Tuning a helical minibinder against a DUF4149 protein

The target was a DUF4149 domain-containing protein from Chloroflexota: MKKVGKVLPGLLARDWKPGRAAFAGLIATFIYSIAMESDKVLIGNRFSDVRFLEGMLAGEKRSKRITALAWLLHLLNGVVLAELYAAVIKRFLPGPAWLRGTIFGETFVFAIWWITPLADKYHPLIRNGEMPHLFRWRSFWQNMLRHASYGLALGLLYPNRDNK

The starting design was a 73-residue minibinder: GKHPPTKKEQILEMLAKNIGYLNIIEFLVDIPEAVAKDSGDEEAPEAIKAFKKFWKALKAFFQSQYKFWASLN

Here is the predicted structure of the unmutated complex.
Amino acid sequence: MKKVGKVLPGLLARDWKPGRAAFAGLIATFIYSIAMESDKVLIGNRFSDVRFLEGMLAGEKRSKRITALAWLLHLLNGVVLAELYAAVIKRFLPGPAWLRGTIFGETFVFAIWWITPLADKYHPLIRNGEMPHLFRWRSFWQNMLRHASYGLALGLLYPNRDNK
Amino acid sequence: GKHPPTKKEQILEMLAKNIGYLNIIEFLVDIPEAVAKDSGDEEAPEAIKAFKKFWKALKAFFQSQYKFWASLN
């Protein structure tokens, strides 16, 4: 094995499989997106992670290129979260793989919740009224649903041990 | 501009997008299963089998709902 550099001992799981984590994260992000599209319509609070990213990239502007970039960032976010779960967080979580993944997803909502007032204050599509505020109960429970769906899928697709 | 979408239009758009996402997921999941099957060393874990059954049922449900909502005036 080539030496690529030193990694902090004890921080990264020794059974970490980056390729499998990326694959699991990719699929889990599409599951997340199903929950997102569903809750927007069924709850009526039209909060969209992808539209949020479009606003971060280009404000009120719309184009197919901006949408494609937002989707790439959306998928990348899901893969990055899966790598964090696989490499660091999973080993500290209790229970079977599906529960560990679900706890991870839900815990992440709490970790980012405090930044939602900043998004409400500065995000151009929230300021112009196109998107609802994120620091509100409907948006919170939508985030909980989306991340539970993502985390459940992640835990099922990246289990405690690979099935040989 | 255009009128805001009706509830029927929102539901049809949501179902169409979700069916598309399920098709992508189905394609992605089938690749690893086919490789594991061809190797002969292991079967898919029970959780993955349950995941696929749930997934196909969800897709059928979304397709049925799309057909229902599309048939309304």

The site was a largely helical surface of the target. A hydrophobic stretch ran from Phe23 through Leu26, Ile27, Phe30 and Ile31 to Ile34, with Trp71 alongside, and gave way to a more polar end around Glu37, Ser38, Lys40 and Arg46. The binder laid its first helix along this surface, with Tyr21, Ile25 and Leu28 on the hydrophobic part and Gln10, Lys17 and Asn18 making polar contacts. Its second helix added Phe51, Trp55 and Phe62.

All structures and effects on binding described here came from computation, not from experiment. Each variant was made from the running best, initially the starting design, and compared with it.

Variant 1. The binder's Tyr21 was changed to Leu and its Glu42 to Asp. Tyr21 had rested against the target's Phe30, Ser33, Ile34 and Trp71, while Glu42, in the second helix, had no lasting contact. The pair was predicted to destabilize the complex and was dropped. Leu21 no longer reached Trp71, and the first helix lost some packing on target Glu37 and Val41, although binder Asp41 gained a salt bridge to target Arg20. Asp42 stayed out of contact, so losing the broad aromatic ring was the likelier cause.

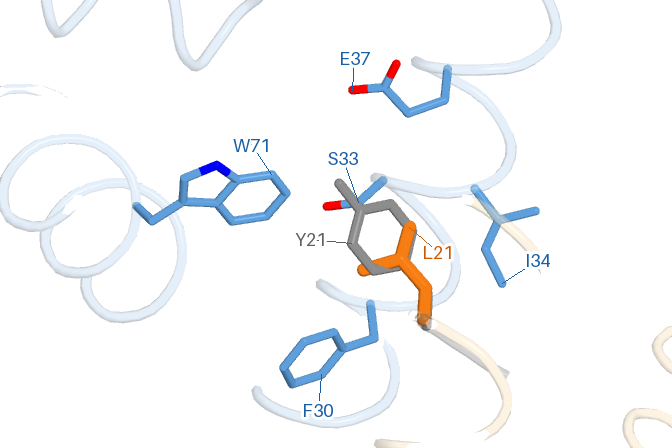
Tyr21 to Leu, with the old side chain in gray, the new one in orange, and target Phe30, Ser33, Ile34, Glu37 and Trp71 in blue. Throughout, dashed lines are the polar contacts of just the one model drawn; the text follows the consensus of the predictions, so the two can differ.

Variant 2. Lys17 to Ala and Ile25 to Phe both fell in the binder's first helix. The lysine had formed a salt bridge with target Glu37, and the isoleucine had nestled among target Ile27, Phe30 and Ile31. Together they were predicted to destabilize the complex severely, and no reliable bound arrangement emerged. A lost charge pair, a ring too bulky for its space, or both may have been responsible.

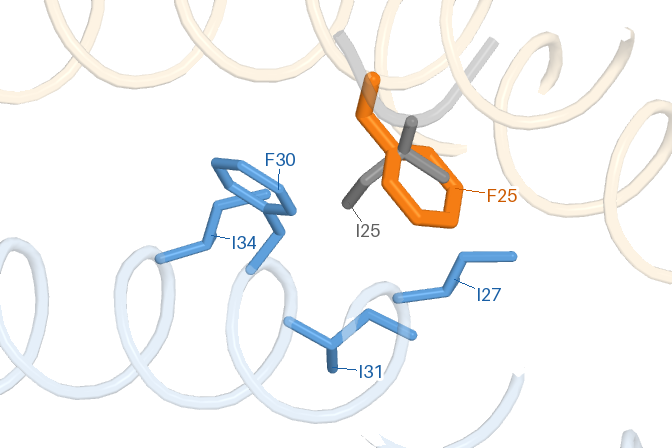
Ile25 to Phe beside target Ile27, Phe30, Ile31 and Ile34.

Variant 3. The binder received Val29 to Leu and Phe62 to Gln. Val29 had only grazed target Phe23 and Ile27, while Phe62 had leaned on target Ile34. This variant was predicted to stabilize the complex and became the running best. Leu29 now settled against Ile27, whereas Gln62 hardly reached Ile34. The longer leucine plausibly filled a hydrophobic gap, though neither mutation was tried alone.

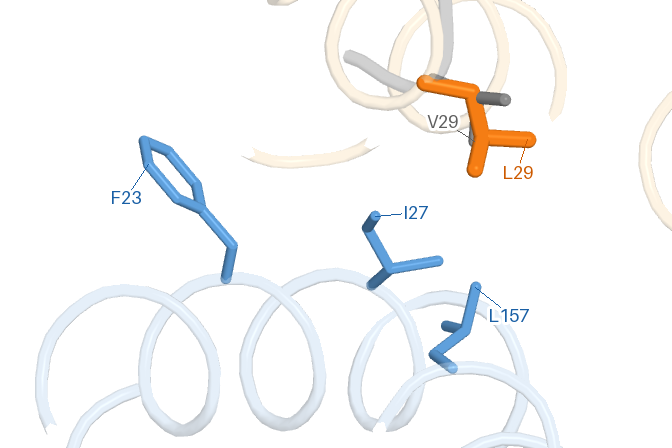
Val29 to Leu with target Phe23, Ile27 and Leu157.

Variant 4. Asn18 to Gln was paired with Tyr21 to Phe. The binder's Asn18 had touched target Ile34 and hydrogen-bonded to Ser38, and in the new running best its Tyr21 met target Glu37 as well as its four earlier partners. The prediction was a strongly destabilized complex, with no trustworthy placement of the binder. Both changes were chemically modest, one methylene added and one hydroxyl removed, which suggested tight geometric demands in this region.

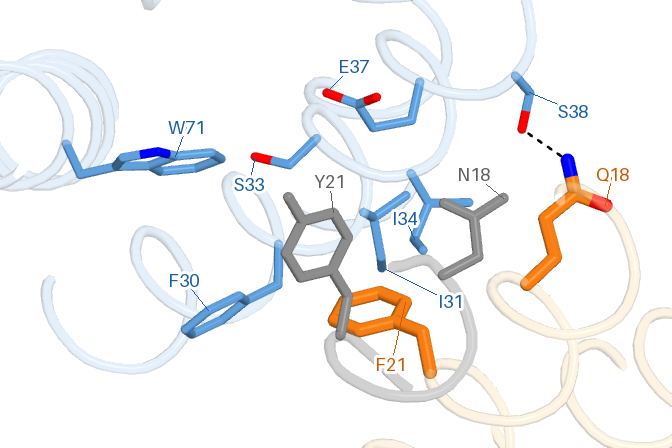
Tyr21 to Phe and Asn18 to Gln among target residues including Phe30, Ile34, Glu37, Ser38 and Trp71.

Variant 5. Ile11 to Val trimmed a binder side chain that had just brushed target Val41. Predicted stability was essentially unchanged, and the running best was retained. Valine made the same glancing contact, so the missing methyl group had probably contributed little.

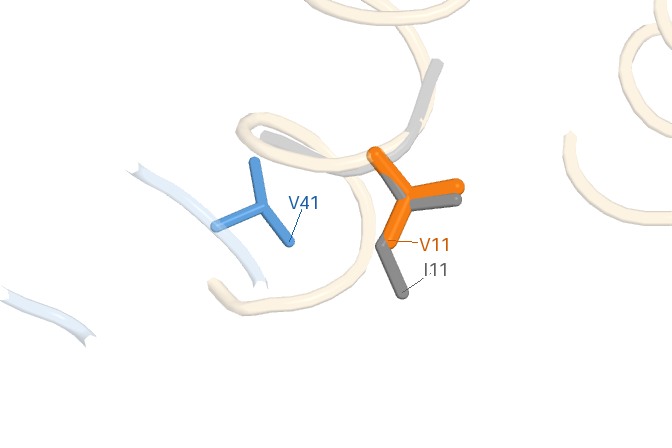
Ile11 to Val next to target Val41.

Variant 6. Asp41 to Arg reversed a charge in the loop between the binder's helices, where the aspartate had lightly touched target Pro159. The complex was predicted to be about as stable as before, so Asp41 stayed. The arginine lay against target Asp162 and formed a salt bridge with it. Exposed charge pairs compete with water, which may be why the new one brought no clear gain.

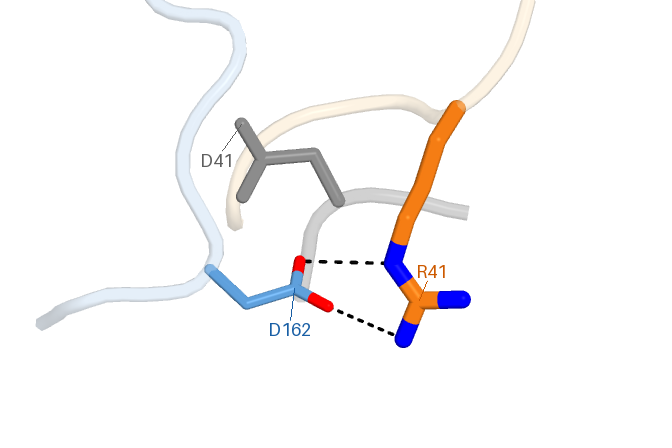
Asp41 to Arg near target Asp162, with the old binder laid onto the new pose.

Variant 7. Lys7 to Arg and Gln10 to Tyr altered the beginning of the binder's first helix. Lys7 had hydrogen-bonded to the backbone of target Val41, and Gln10 had touched that valine while hydrogen-bonding to target Arg46. The mutations were predicted to destabilize the complex. Arg7 found no steady partner, and Tyr10 rested on Arg46 without a hydrogen bond. The new packing apparently did not repay the lost contacts.

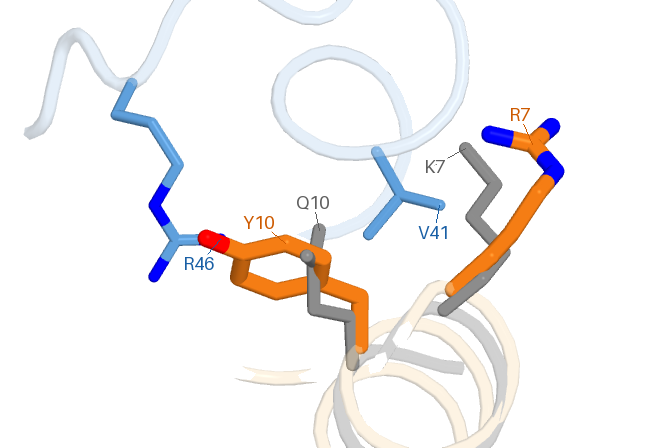
Gln10 to Tyr and Lys7 to Arg with target Val41 and Arg46.

Variant 8. Tyr21 to Phe was now made alone, removing the hydroxyl from the binder side chain that met target Phe30, Ser33, Ile34, Glu37 and Trp71. It was predicted to destabilize the complex. The ring kept every partner except Glu37, suggesting that tyrosine's polar tip was useful at the edge of the hydrophobic patch. The loss was milder than in variant 4, implying that Asn18 to Gln had added harm there.

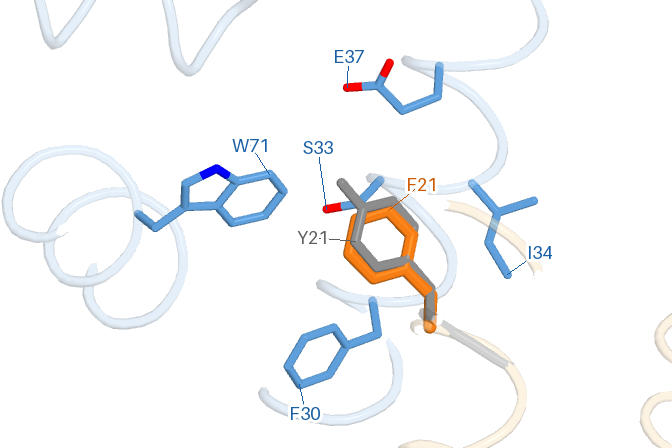
Tyr21 to Phe against target Phe30, Ser33, Ile34, Glu37 and Trp71.

Variant 9. Asn18 to Ser shortened the binder residue that engaged target Ile34 and Ser38, and Ala44 to Gly changed a second-helix residue that skimmed target Arg20. A large destabilization was predicted, and the binder could not be placed with confidence. Serine may have been unable to reproduce asparagine's hydrogen bond, and glycine may have loosened the helix, but their effects could not be separated.

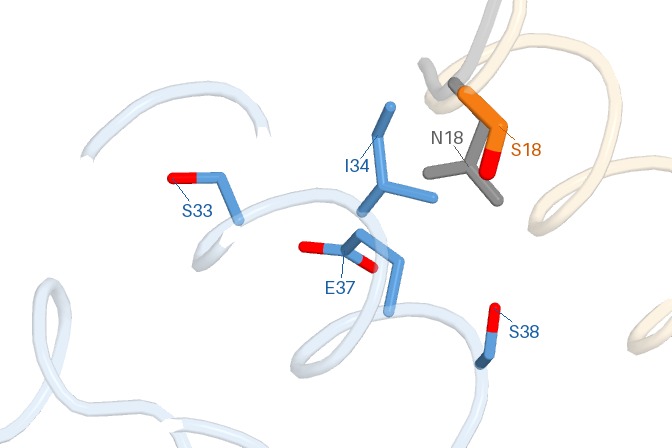
Asn18 to Ser beside target Ser33, Ile34, Glu37 and Ser38.

Variant 10. Glu42 to Asp returned by itself, at a binder position with no persistent target contact. It left the predicted stability about level and was not carried forward. Aspartate kept the negative charge and likewise found no partner. This pointed to Tyr21 to Leu as the costly half of variant 1.

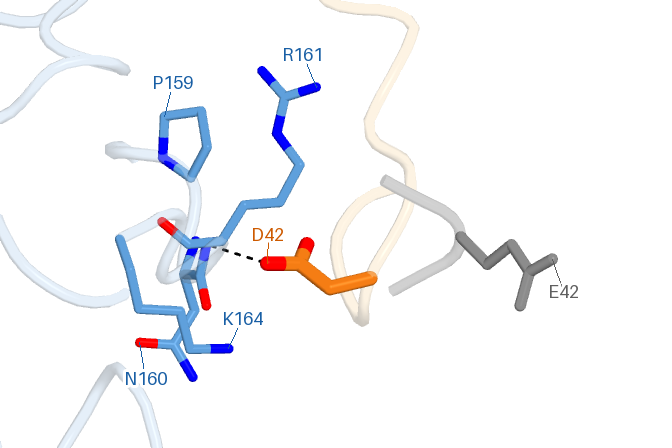
Glu42 to Asp with target Pro159, Asn160, Arg161 and Lys164.

Variant 11. Tyr21 to Lys put a flexible, charged chain in place of the binder ring that spanned target Phe30, Ser33, Ile34, Glu37 and Trp71. The swap was predicted to destabilize the complex. Lysine reached Ser33, Ile34 and Trp71 but lost Phe30 and formed no salt bridge with Glu37. The binder's Ile31 also came away from target Phe23. A slender chain seemed a poor substitute for a flat aromatic face.

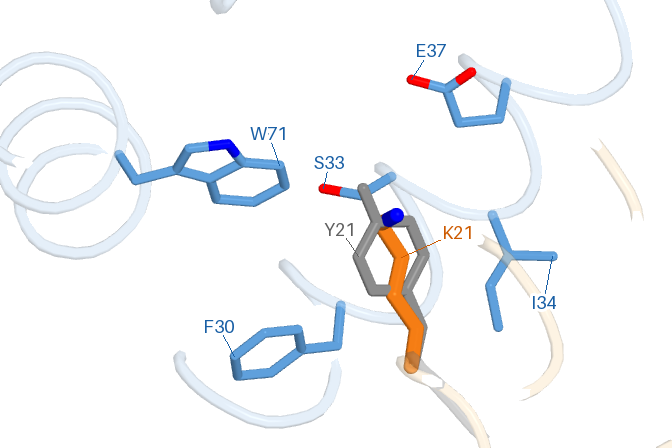
Tyr21 to Lys among target Phe30, Ser33, Ile34, Glu37 and Trp71.

Variant 12. Lys17 to Ala was combined with Ile31 to Ala. The binder's lysine had paired with target Glu37, despite the like charge of target Lys40 nearby, and its isoleucine had touched target Phe23. The complex was predicted to be destabilized. Ala17 still touched Glu37 but could form no salt bridge, and Ala31 lost contact, although binder Trp55 picked up target Ile34. Either loss could have mattered. The steeper fall in variant 2 suggested that Ile25 to Phe carried a cost of its own.

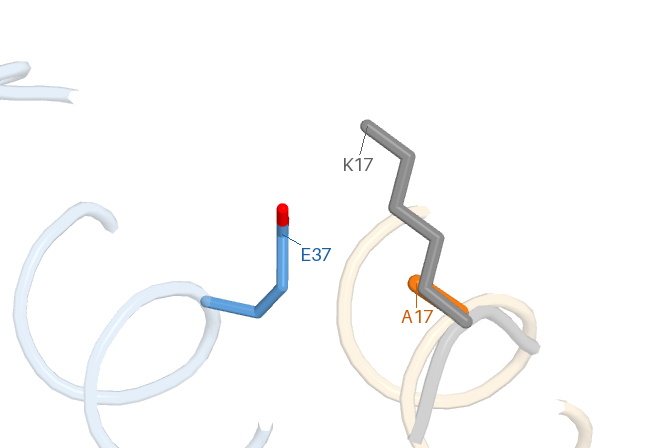
Lys17 to Ala opposite target Glu37.

Variant 13. Tyr21 to Val shrank the binder residue that covered five target side chains, while Ala36 to Tyr enlarged one late in the first helix that had no steady contact. The combination was predicted to destabilize the complex greatly. Val21 kept only target Phe30 and Ile34, and binder Gln10, Ile25 and Ile31 each lost a contact. Tyr36 reached target Arg20 and Phe23 and hydrogen-bonded to the backbone of Leu157, but these peripheral gains apparently could not offset a poorer fit at the center.

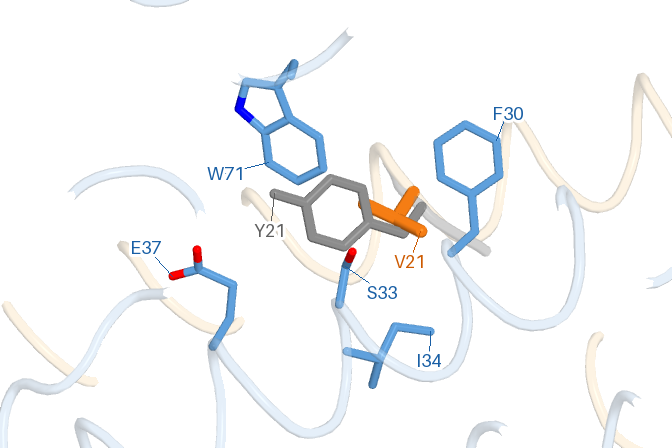
Tyr21 to Val facing target Phe30, Ser33, Ile34, Glu37 and Trp71.

Variant 14. Lys17 to Arg and Ile25 to Val changed the binder's salt bridge partner for target Glu37 and the residue seated among target Ile27, Phe30 and Ile31. These substitutions were predicted to destabilize the complex. Arginine preserved the salt bridge and binder Trp55 gained target Ile34, but valine fell short of target Ile31. Looser packing at position 25 was a plausible cause, though the arginine could not be cleared.

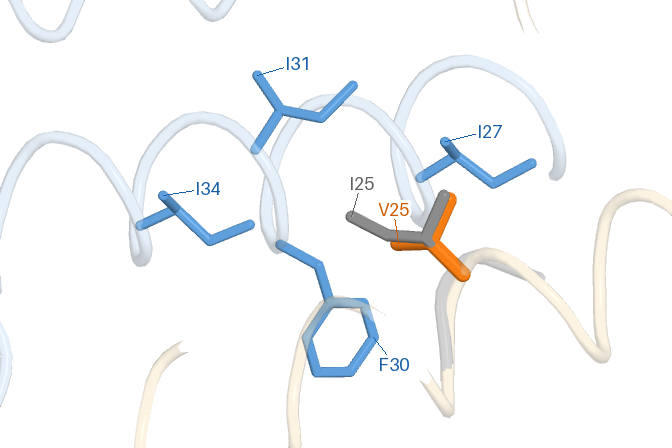
Ile25 to Val with target Ile27, Phe30, Ile31 and Ile34.

Variant 15. The binder's Met14 was changed to Asp and its Leu28 to Val. The methionine had stretched across target Glu37, Ser38 and Val41, and the leucine across target Leu26, Ile27 and Phe30. The complex was predicted to be sharply destabilized, with no dependable structure to inspect. Aspartate would have brought a negative charge close to Glu37, and valine has less reach than leucine, so both may have contributed.

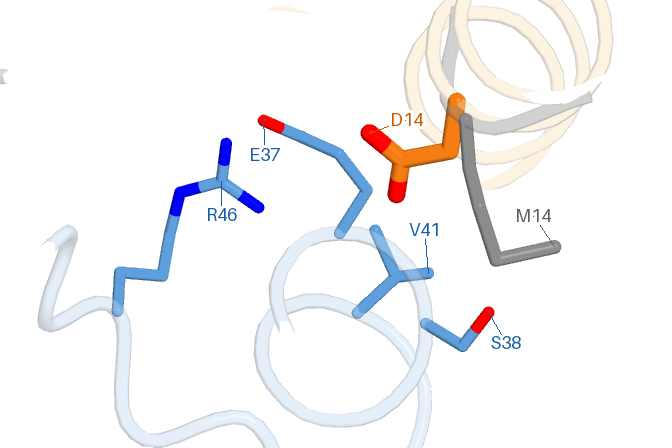
Met14 to Asp near target Glu37, Ser38, Val41 and Arg46, with the variant laid onto the earlier design's pose.

Variant 16. Gln10 to Lys accompanied Tyr21 to Lys. The binder's glutamine had engaged target Val41 and Arg46, and its tyrosine the patch around target Phe30 and Trp71. The two were predicted to destabilize the complex heavily. Lys10 scarcely met Val41, Lys21 held only target Ser33 and Ile34, and binder Lys7 lost its backbone hydrogen bond. Since Tyr21 to Lys alone had cost less, Lys10 probably added to the damage, perhaps by placing a positive charge near Arg46.

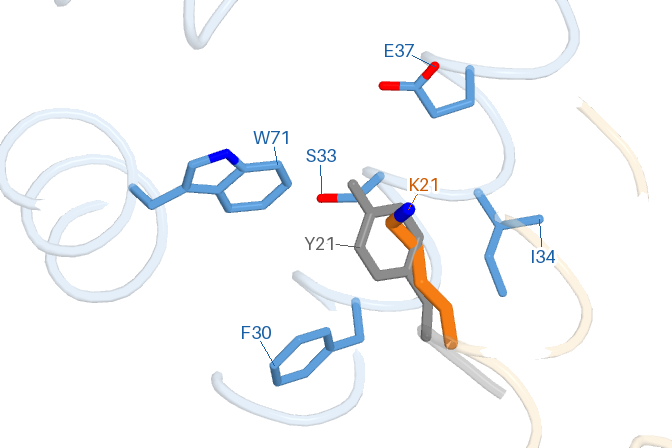
Tyr21 to Lys beside target Phe30, Ser33, Ile34, Glu37 and Trp71.

Variant 17. Asn18 to Tyr was made with Ser39 to Asp. The binder's Asn18 had sat on target Ile34 and bonded to Ser38, while its Ser39 had only brushed the target's Lys17 and Arg20. The prediction was a major destabilization, and the bound arrangement was uncertain. The large ring may not have fitted where the small amide had. All three replacements of Asn18 had now fared very poorly, though each came with a second mutation.

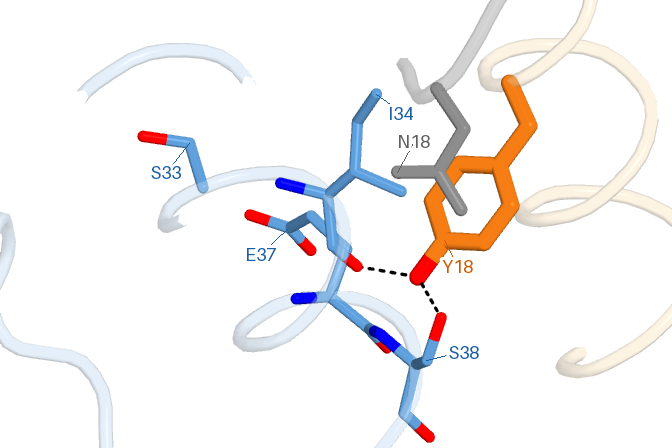
Asn18 to Tyr with target Ser33, Ile34, Glu37 and Ser38.

Variant 18. Pro45 to Leu and Trp55 to Ile both lay in the binder's second helix. The proline had made no lasting target contact, and the tryptophan had pressed on target Ile31. The pair was predicted to stabilize the complex, and both mutations entered the running best. Leu45 remained away from the target and Ile55 only grazed Ile31, so the contacts did not explain the gain. Replacing a proline might have helped the helix form or sit more favorably.

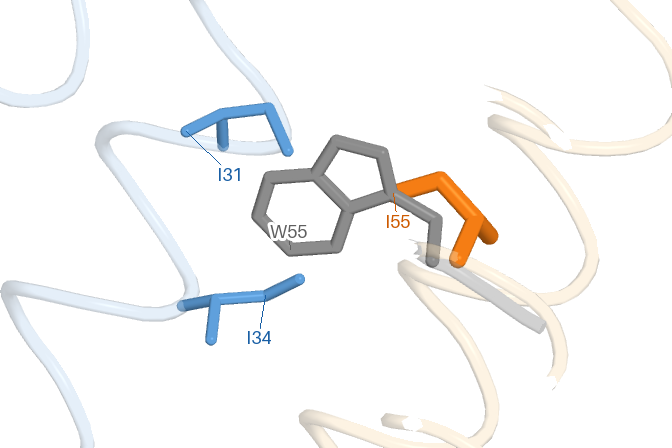
Trp55 to Ile next to target Ile31 and Ile34.

Variant 19. Pro32 to Gly changed a residue within the binder's first helix that by then made only faint contact with target Phe23. It was predicted to stabilize the complex and was kept. Glycine touched Phe23 just as lightly, and binder Ile31 lost its hold on that ring. Farther away, binder Glu43 gained a salt bridge to target Arg20, contact with Pro159 and a hydrogen bond to the backbone of Asn160. A more flexible backbone probably let this end of the binder settle onto the target.

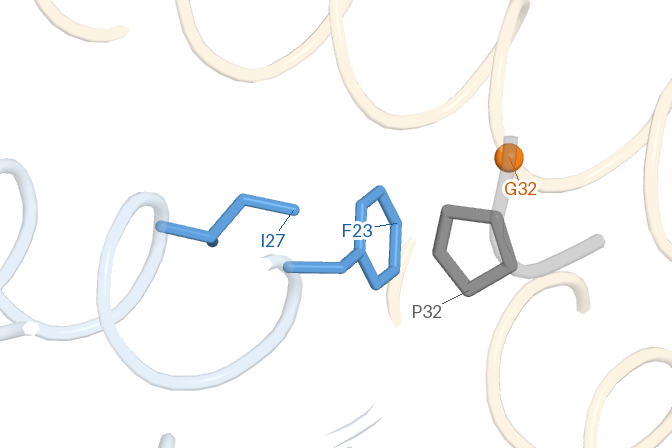
Pro32 to Gly near target Phe23 and Ile27.

Variant 19 was the best design overall, and its complex was predicted to be far more stable than the starting one, with a confidently modelled interface. It carried Val29 to Leu, Pro32 to Gly, Pro45 to Leu, Trp55 to Ile and Phe62 to Gln.

Its sequence was: GKHPPTKKEQILEMLAKNIGYLNIIEFLLDIGEAVAKDSGDEEALEAIKAFKKFIKALKAFQQSQYKFWASLN

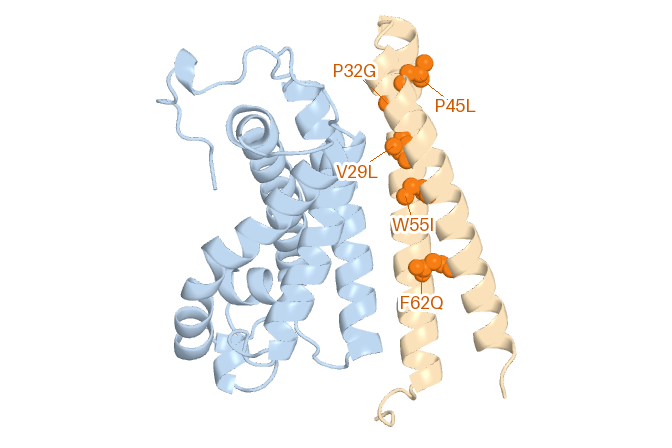
The whole final complex, with the target in pale blue, the binder in pale orange and the side chains that differ from the start as orange spheres.

The predictions favored a binder with a closely fitted hydrophobic face. Its Tyr21 covered target Phe30, Ser33, Ile34 and Trp71, and both ring and hydroxyl appeared to count. Binder Leu22, Ile24, Ile25, Leu28 and Leu29 supplied aliphatic packing from target Leu26 to Ile34. From the second helix, Ile48 met target Phe23, and Phe51 spanned target Ile27, Ile31, Ala153, Leu156 and Leu157.

Around that face, the predictions favored precisely matched partners. These were binder Asn18 for target Ser38, a positive charge at binder position 17 for target Glu37, and binder Lys7, Gln10 and Met14 around target Val41. At the other end, the binder's acidic Asp41 and Glu43 paired with target Arg20 in the final model, which no longer had prolines at helical positions 32 and 45.

The changes to avoid, judging partly from paired mutations, were replacing the binder's Tyr21 or Asn18, resizing Ile25, shortening Leu28, and placing a charge beside a like charge on the target at binder position 10 or 14. New contacts at the rim were not enough to make up for a disturbed center in these predictions.